Engineer: The target is a SIMPL domain-containing protein from a Planctomycetales bacterium: MKRMICGILVLAFSCQAAVRAEESRTISVSGHGEASAKPDMASFNVAVVTQASTAGEAMAANSSAATKVLEALKALGIAESDIRTNRLDVNPNYVNARNNEAPRITGYTATNQVFVEVRKLEDLGRVLDAVVEAGGNQLSGISFDIRDKVSLLDRARAQAVRDARRRAEIIADVAGIRVGRVMSIQESGSGGGPPVPMARAFAAVPIASGEQSLSVGVNVTYEIAE

The starting nanobody, numbered sequentially along its chain, is: QVQLQESGGGLVQPGGSLRLSCAASGDIYSNSMMGWYRQAPGHQRELVAVKLGRLAAMYTESVKGRFTISRDNARKMVYLQMNSLKPEDTAVYYCNAVIFRSTDDEYDQNDYWGQGTQVTVSS

The predicted pose of the binder on its target:
Amino acid sequence: MKRMICGILVLAFSCQAAVRAEESRTISVSGHGEASAKPDMASFNVAVVTQASTAGEAMAANSSAATKVLEALKALGIAESDIRTNRLDVNPNYVNARNNEAPRITGYTATNQVFVEVRKLEDLGRVLDAVVEAGGNQLSGISFDIRDKVSLLDRARAQAVRDARRRAEIIADVAGIRVGRVMSIQESGSGGGPPVPMARAFAAVPIASGEQSLSVGVNVTYEIAE
Amino acid sequence: QVQLQESGGGLVQPGGSLRLSCAASGDIYSNSMMGWYRQAPGHQRELVAVKLGRLAAMYTESVKGRFTISRDNARKMVYLQMNSLKPEDTAVYYCNAVIFRSTDDEYDQNDYWGQGTQVTVSS
């Protein structure tokens, strides 16, 4: 038995013929903006690493030294919001097992690491000395950065849009047309990255020697006038 | 005028020692973070050691335990004591100073570099 299929074909011809995409004559360009500033802050990690034969002894020594480090930072005027604990652990130390032997615990290591921001670069050396004197025995992750990246990015954005307009006007002039109103703007590749952490601690320690740059891309579509 | 002047480079056998010296003008010395970089042929310049404060210093991993950076405030000198030298330590060594100055609204940063001194570890 064959059922009627004629009803499906009738729906195809009447309901979808009315809609057309609007045809606009347009110029699409990319613009690039870049803004630079010298670093005005620094950050680092400082760890208190202590070892003892028991976990309790390692932790007690660690807590005493860590408290002194935090108090030294506060005494220098480092705000609590600029200090963040990012590692706190106690781990057994092992003699590495040779074939088919169980590892032996020879002691314990306690680690307390804090991340510190220094808002005045001229203070960096004094702050680092104070944490070392207080019991900080590992320094790492020193980087230099710009405090106000939002303002710097906004400068780059403005430049990117101006660059897009400039490019569109050059194209329009040669083509014998005028650039009309903006039809769309899309930001692409926005921001510089976050501060790039040093991938290898001492091989890439950035001494702040120059400006950091942030860049912005935009894609702008203009209507063609005349 | 010379702002940073290195000395103490030379030829040494593996396992030997050298001490590099960097003399800084008083204006640079007093307000700077000073360090040593090195560059071997065909390689990028890399940090060796930096004196971050009176006590604090950082070293690249390959020189830890062998090299020591120090300052002599009276003489306005920065030293790099290099012990247990290896052929891979062969490079031109540069003294560097970075000055951080700040005002209420802005700070100025200047890099200063010496001319470099050659260290050669023969093997």

Analyst: Every structure and outcome here is a prediction, and none comes from measurement.

Engineer: What does L55R do? In the binder's CDR2, L55 lies against target D129, V132 and E133, and its backbone hydrogen-bonds to D129.

Analyst: Predicted binding is reduced. No reliable pose emerges to explain why, but nearby acidic residues evidently do not guarantee that arginine will suit.

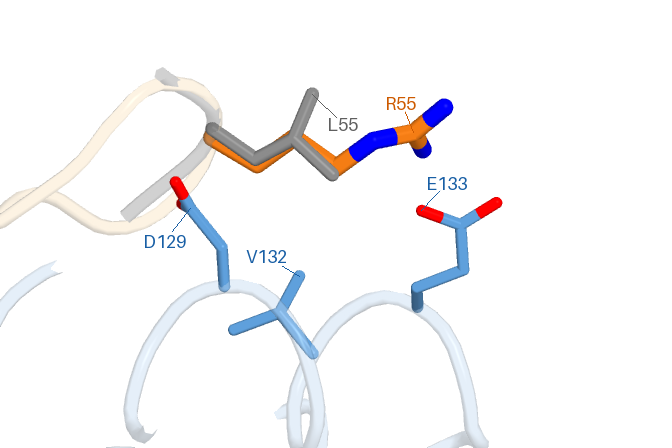
L55R beside target D129, V132 and E133, with the old side chain gray, the new one orange and target residues blue. Only one of the repeated predictions is pictured each time, with dashes for its possible hydrogen bonds; the description keeps to bonds found in a majority of the models.

Engineer: And G53H/M58L? In CDR2, G53 grazes target G125 and D129, while M58 rests on I142.

Analyst: The calculation disfavors it and cannot place it with confidence. Histidine may crowd the target helix, though either mutation could be responsible.

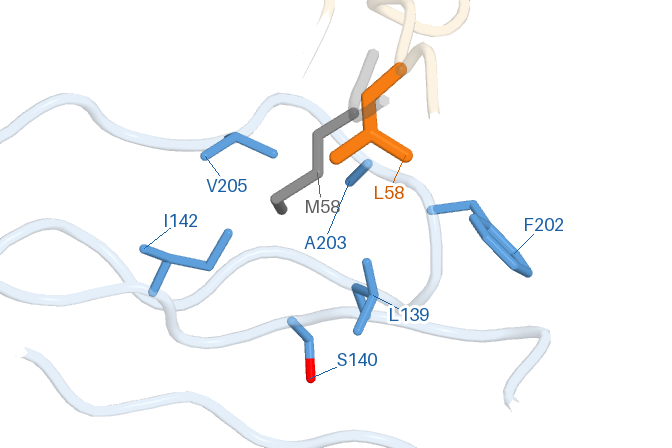
M58L near target L139, S140 and I142.

Engineer: What about M33I/L52P? M33 in CDR1 touches target L124 and F144, and L52 in CDR2 touches L128 and I142.

Analyst: It is a poorer predicted binder, with an uncertain pose. Proline could distort CDR2, but the pair does not isolate that effect.

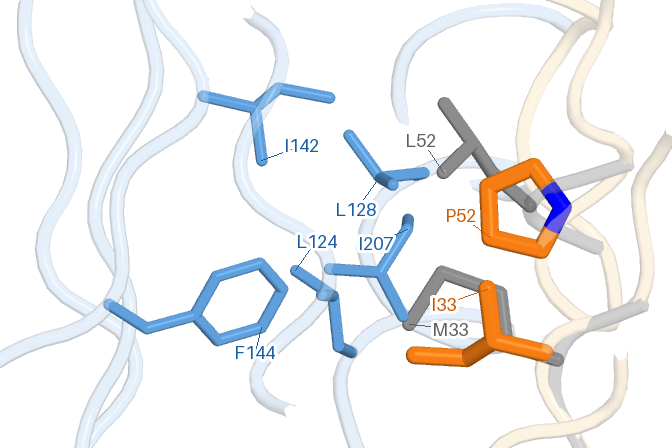
M33I/L52P overlaid on the earlier pose, with target L124, L128, I142 and F144.

Engineer: V50F/L55H changes two CDR2 residues: V50, against target I207, and L55, against D129, V132 and E133.

Analyst: Predicted binding is about unchanged, so the start remains the current lead. H55 keeps the contacts with D129 and V132, while F50 finds no steady partner. Binder M33 loses target F144, and binder A56 loses its backbone bond to D129. The added rings seem to bring no net benefit.

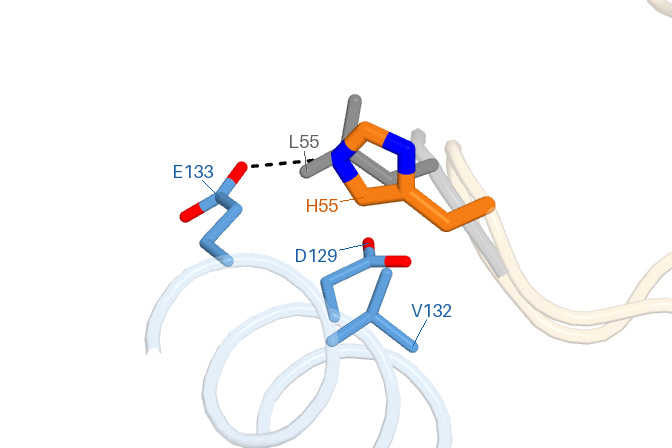
L55H beside target D129, V132 and E133.

Engineer: How does M33V/M58F fare? These binder methionines cover target L124 and F144, and I142, respectively.

Analyst: It is inferior by the score and lacks a dependable pose. Both replacements are hydrophobic, so shape or flexibility may matter at one or both sites.

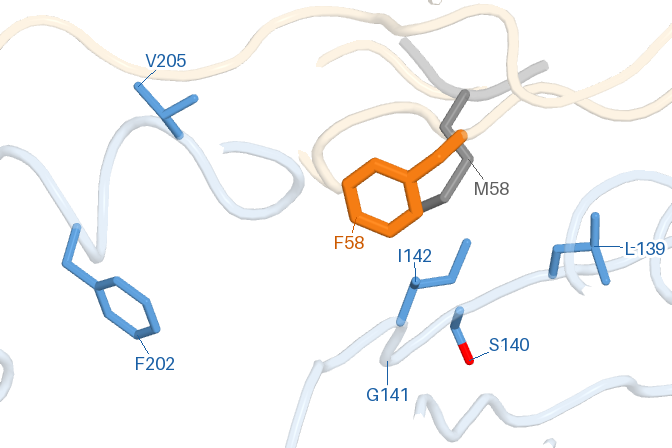
M58F near target L139, S140 and I142.

Engineer: What of L52N alone, replacing the leucine on target L128 and I142?

Analyst: Predicted binding drops. The new contacts are uncertain, but a polar amide is probably a poor partner for those hydrocarbon side chains.

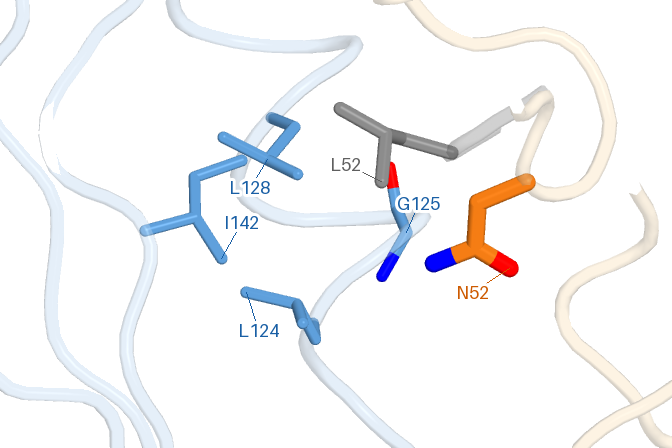
L52N overlaid on the earlier pose, with target L128 and I142.

Engineer: L52Q/N96L changes that same leucine along with CDR3's N96, which has no consistent target contact.

Analyst: This variant is disfavored, and its placement is unresolved. That fits a need for hydrophobicity at binder position 52, although N96L may contribute.

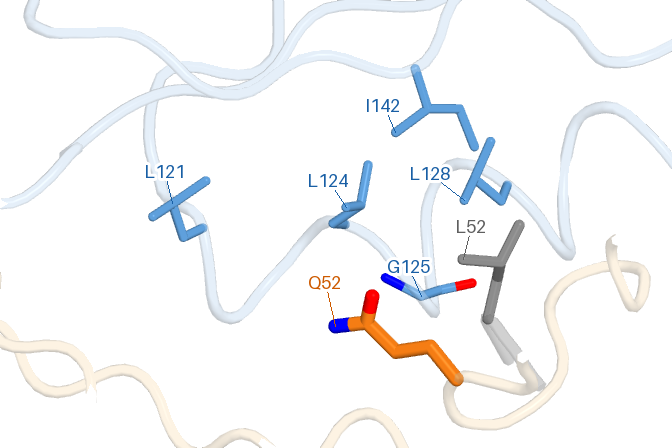
L52Q overlaid on the earlier pose, with target L124, L128 and I142.

Engineer: And R54N? In CDR2, R54 makes a salt bridge with target E133 and a backbone hydrogen bond to D129.

Analyst: The score is about level, so the mutation is not kept. N54 retains the backbone bond but not the salt bridge, and binder Q109 loses its bond to target K38. The salt bridge appears dispensable here.

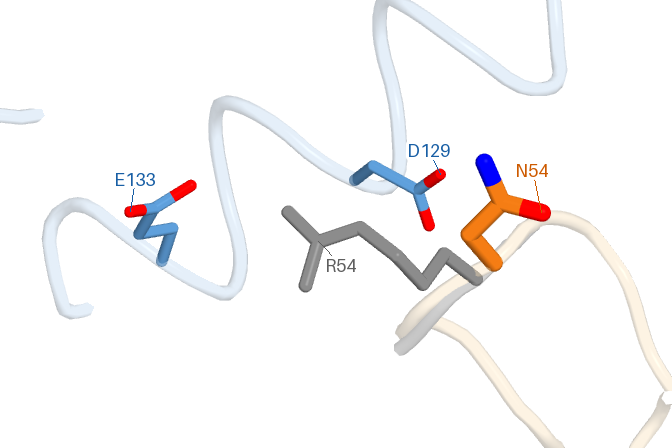
R54N beside target D129 and E133.

Engineer: What does F100I do? F100, in CDR3, sits against target L121 and F144.

Analyst: Predicted binding is improved, and this becomes the current lead. I100 keeps L121 but leaves F144, and the pose shifts. Binder M58 gains target L139 and binder N110 gains K38 and G210, while Q109 loses its backbone bond to K38. A smaller hydrophobic residue may let the nanobody settle more comfortably.

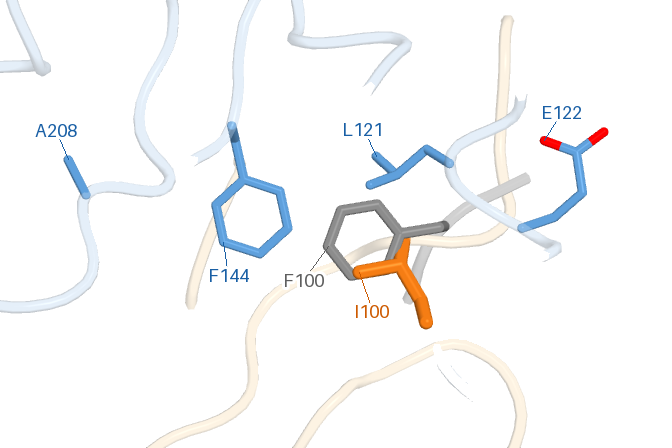
F100I near target L121, E122, F144 and A208.

Engineer: On that background, what about A56Q/D111E? CDR2's A56 touches target L128 and bonds through its backbone to D129. CDR3's D111 only brushes S209.

Analyst: It is a far poorer predicted binder, with no trustworthy pose. Glutamine may not fit where alanine meets the helix, though D111E cannot be excluded.

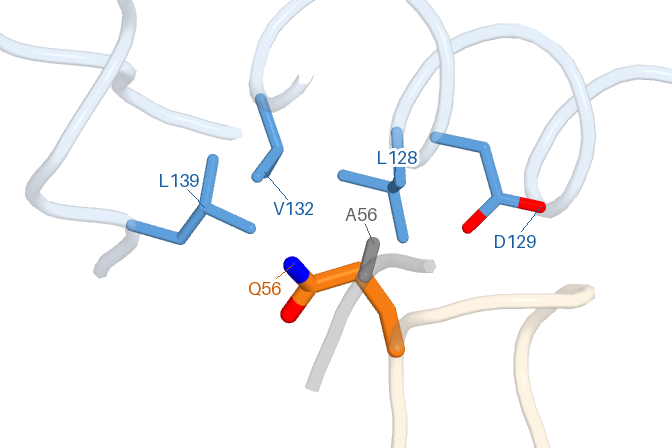
A56Q near target L128, D129, V132 and L139.

Engineer: And L55Y/A56E? Binder L55 now lies on target D129 and E133, with A56 on L128.

Analyst: The calculation strongly disfavors it and leaves the contacts undefined. Glutamate would bring bulk and negative charge beside L128 and D129, a plausible cost, but the tyrosine may share the blame.

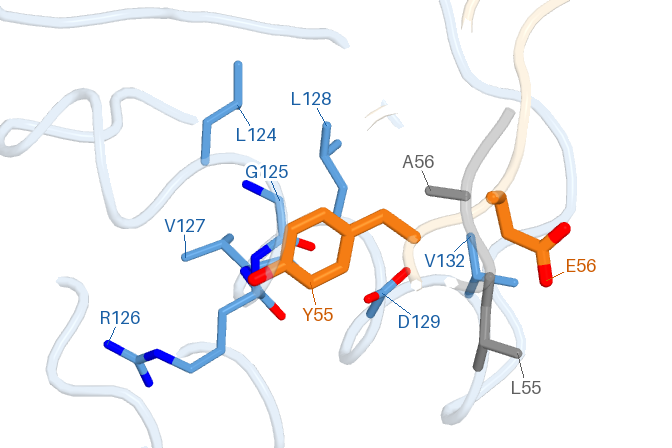
L55Y/A56E overlaid on the earlier pose, with target L128, D129 and V132.

Engineer: L55Y/D111F pairs the same change over target D129 and E133 with replacing the aspartate near S209.

Analyst: Predicted binding is reduced. In a shifted pose, Y55 keeps the backbone bond, covers target D129, V132 and E133, and hydrogen-bonds to E133. F111 meets target P206 and A208. These reasonable-looking contacts do not explain the decline.

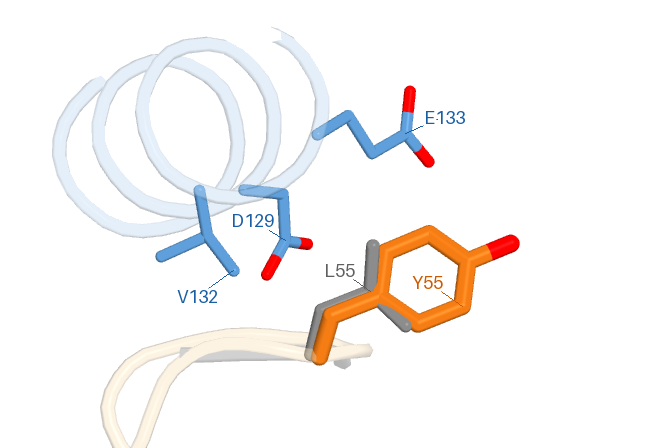
L55Y beside target D129, V132 and E133.

Engineer: What about M33I/D111S? In the current lead, M33 touches target F144 and D111 skims S209.

Analyst: It is superior by the score, so both mutations join F100I. I33 contacts target L124 and S111 hydrogen-bonds to the backbone of A208, while binder M58 loses target S140. A small neutral hydroxyl may suit that backbone better than a carboxylate, but neither mutation can be credited alone.

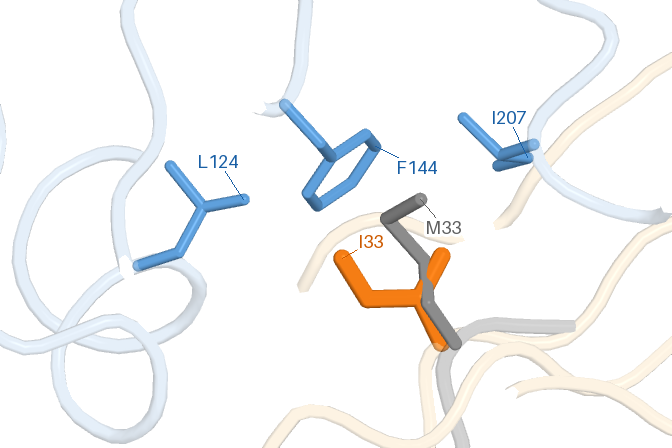
M33I near target L124, F144 and I207.

Engineer: How does L52I/R54K compare? Binder L52 contacts target L128 and I142, and R54 pairs with E133.

Analyst: It is inferior to the current lead by the score. I52 keeps both partners and adds target L124, which binder I33 loses. K54 keeps the backbone bond to D129 without the salt bridge. Since R54N loses that bridge at little cost, isoleucine's different branching may be the problem.

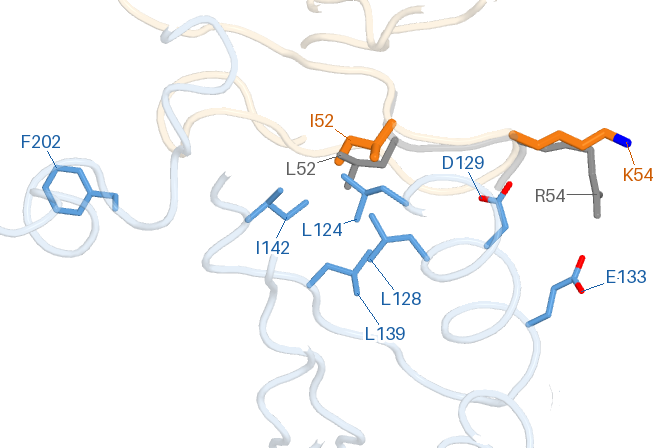
L52I/R54K with target L124, L128, D129, E133 and I142.

Engineer: And G53S/I100F? Binder G53 scarcely reaches target G125 and D129. I100 lies on L121 and shares a backbone-to-backbone hydrogen bond with E122.

Analyst: Predicted binding is essentially unchanged, and the current lead stays. The pose moves, with S53 touching target G125 and bonding to D129, and F100 touching L121 and I207. Binder Q109 gains K38, but I33 loses L124, R101 loses E122 and A56 loses its bond to D129. Gains and losses may cancel.

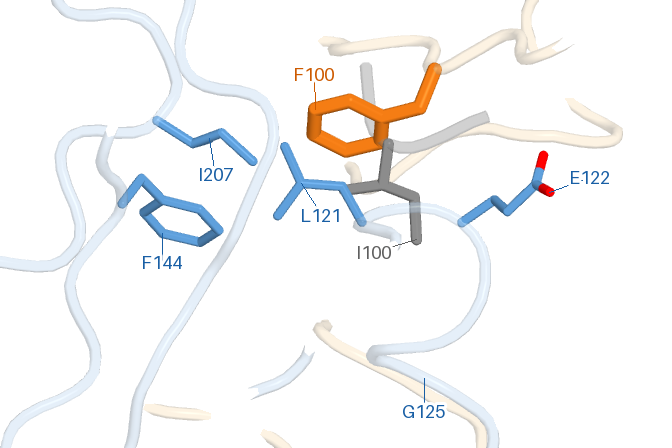
I100F near target L121, E122, F144 and I207.

Engineer: G53S/I99T changes that same glycine together with CDR3's I99, which grazes target L121.

Analyst: The calculation favors it, making it the current lead. The pose shifts, and S53 again touches target G125 and bonds to D129, while T99 has no steady contact. Binder S102 gains a hydrogen bond to target E122, and Y107 to the backbone of P39. Binder I33 leaves L124, and A56 and I100 lose their backbone bonds. Serine seems small enough to fit against the helix, though T99 could help by reshaping CDR3.

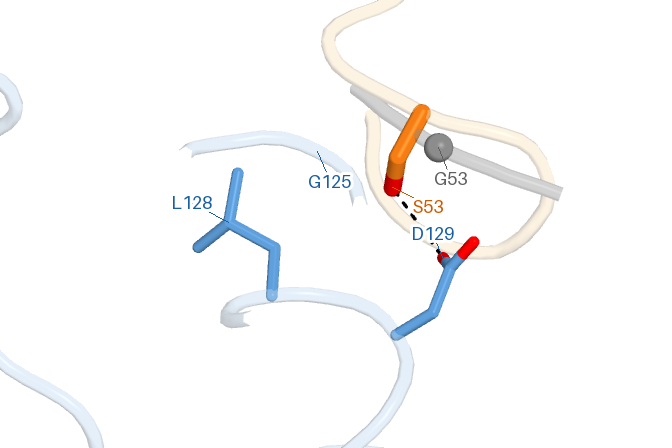
G53S beside target G125, L128 and D129.

Engineer: What does N31D do? N31, in CDR1, makes no lasting target contact.

Analyst: The score hardly moves, and the mutation is not kept. D31 also lacks a stable partner, which probably explains the indifference.

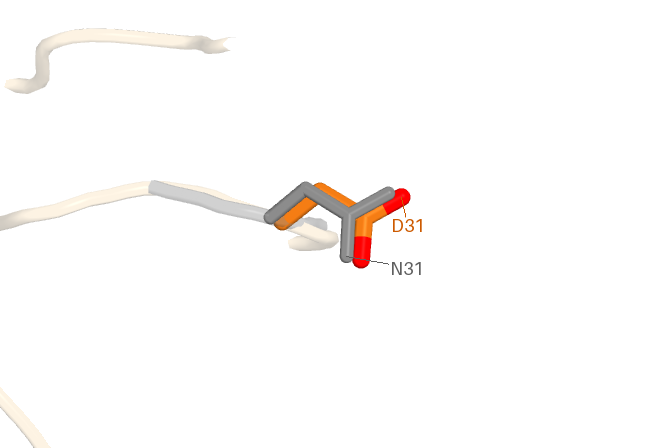
N31D, with no target residue close enough to draw.

Engineer: Which design is best overall?

Analyst: The M33I/G53S/I99T/F100I/D111S variant is a far better predicted binder than the start, with moderate confidence in its modelled interface. Its sequence is: QVQLQESGGGLVQPGGSLRLSCAASGDIYSNSIMGWYRQAPGHQRELVAVKLSRLAAMYTESVKGRFTISRDNARKMVYLQMNSLKPEDTAVYYCNAVTIRSTDDEYDQNSYWGQGTQVTVSS

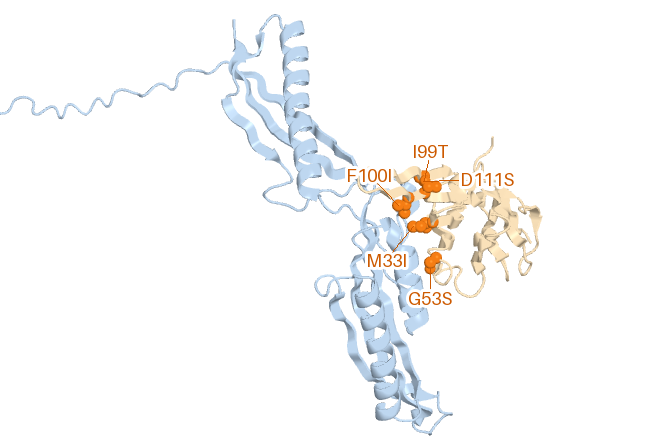
The final complex, with the target pale blue, the binder pale orange and side chains that differ from the start as orange spheres.

Engineer: What does this target want from a binder?

Analyst: The predictions favor a CDR2 fitted closely to the target helix from G125 to E133. Binder L52 covers target L128 and I142, S53 and the backbones of R54 and L55 bond to D129, and A56 and M58 add packing. That suggests leucine at 52, small residues at 53 and 56, and methionine at 58. Position 54 tolerates asparagine, and leucine serves at 55, where histidine is tolerated alongside V50F.

In CDR3, they favor isoleucine over phenylalanine at 100 against target L121, the only gain isolated to one mutation. Binder S102, Y107 and Q109 supply hydrogen bonds to target E122, P39 and K38. Hydrophobic V98 covers target I207 and A208, with framework Y37 and W113 also on A208 and a small polar S111 bonding to its backbone.

The calculation disfavors asparagine at binder position 52 and arginine at 55. Paired mutations also argue, less cleanly, against other replacements at 52 and 58, histidine at 53, tyrosine at 55 and especially long polar side chains at 56. Added contacts alone do not ensure better predicted binding.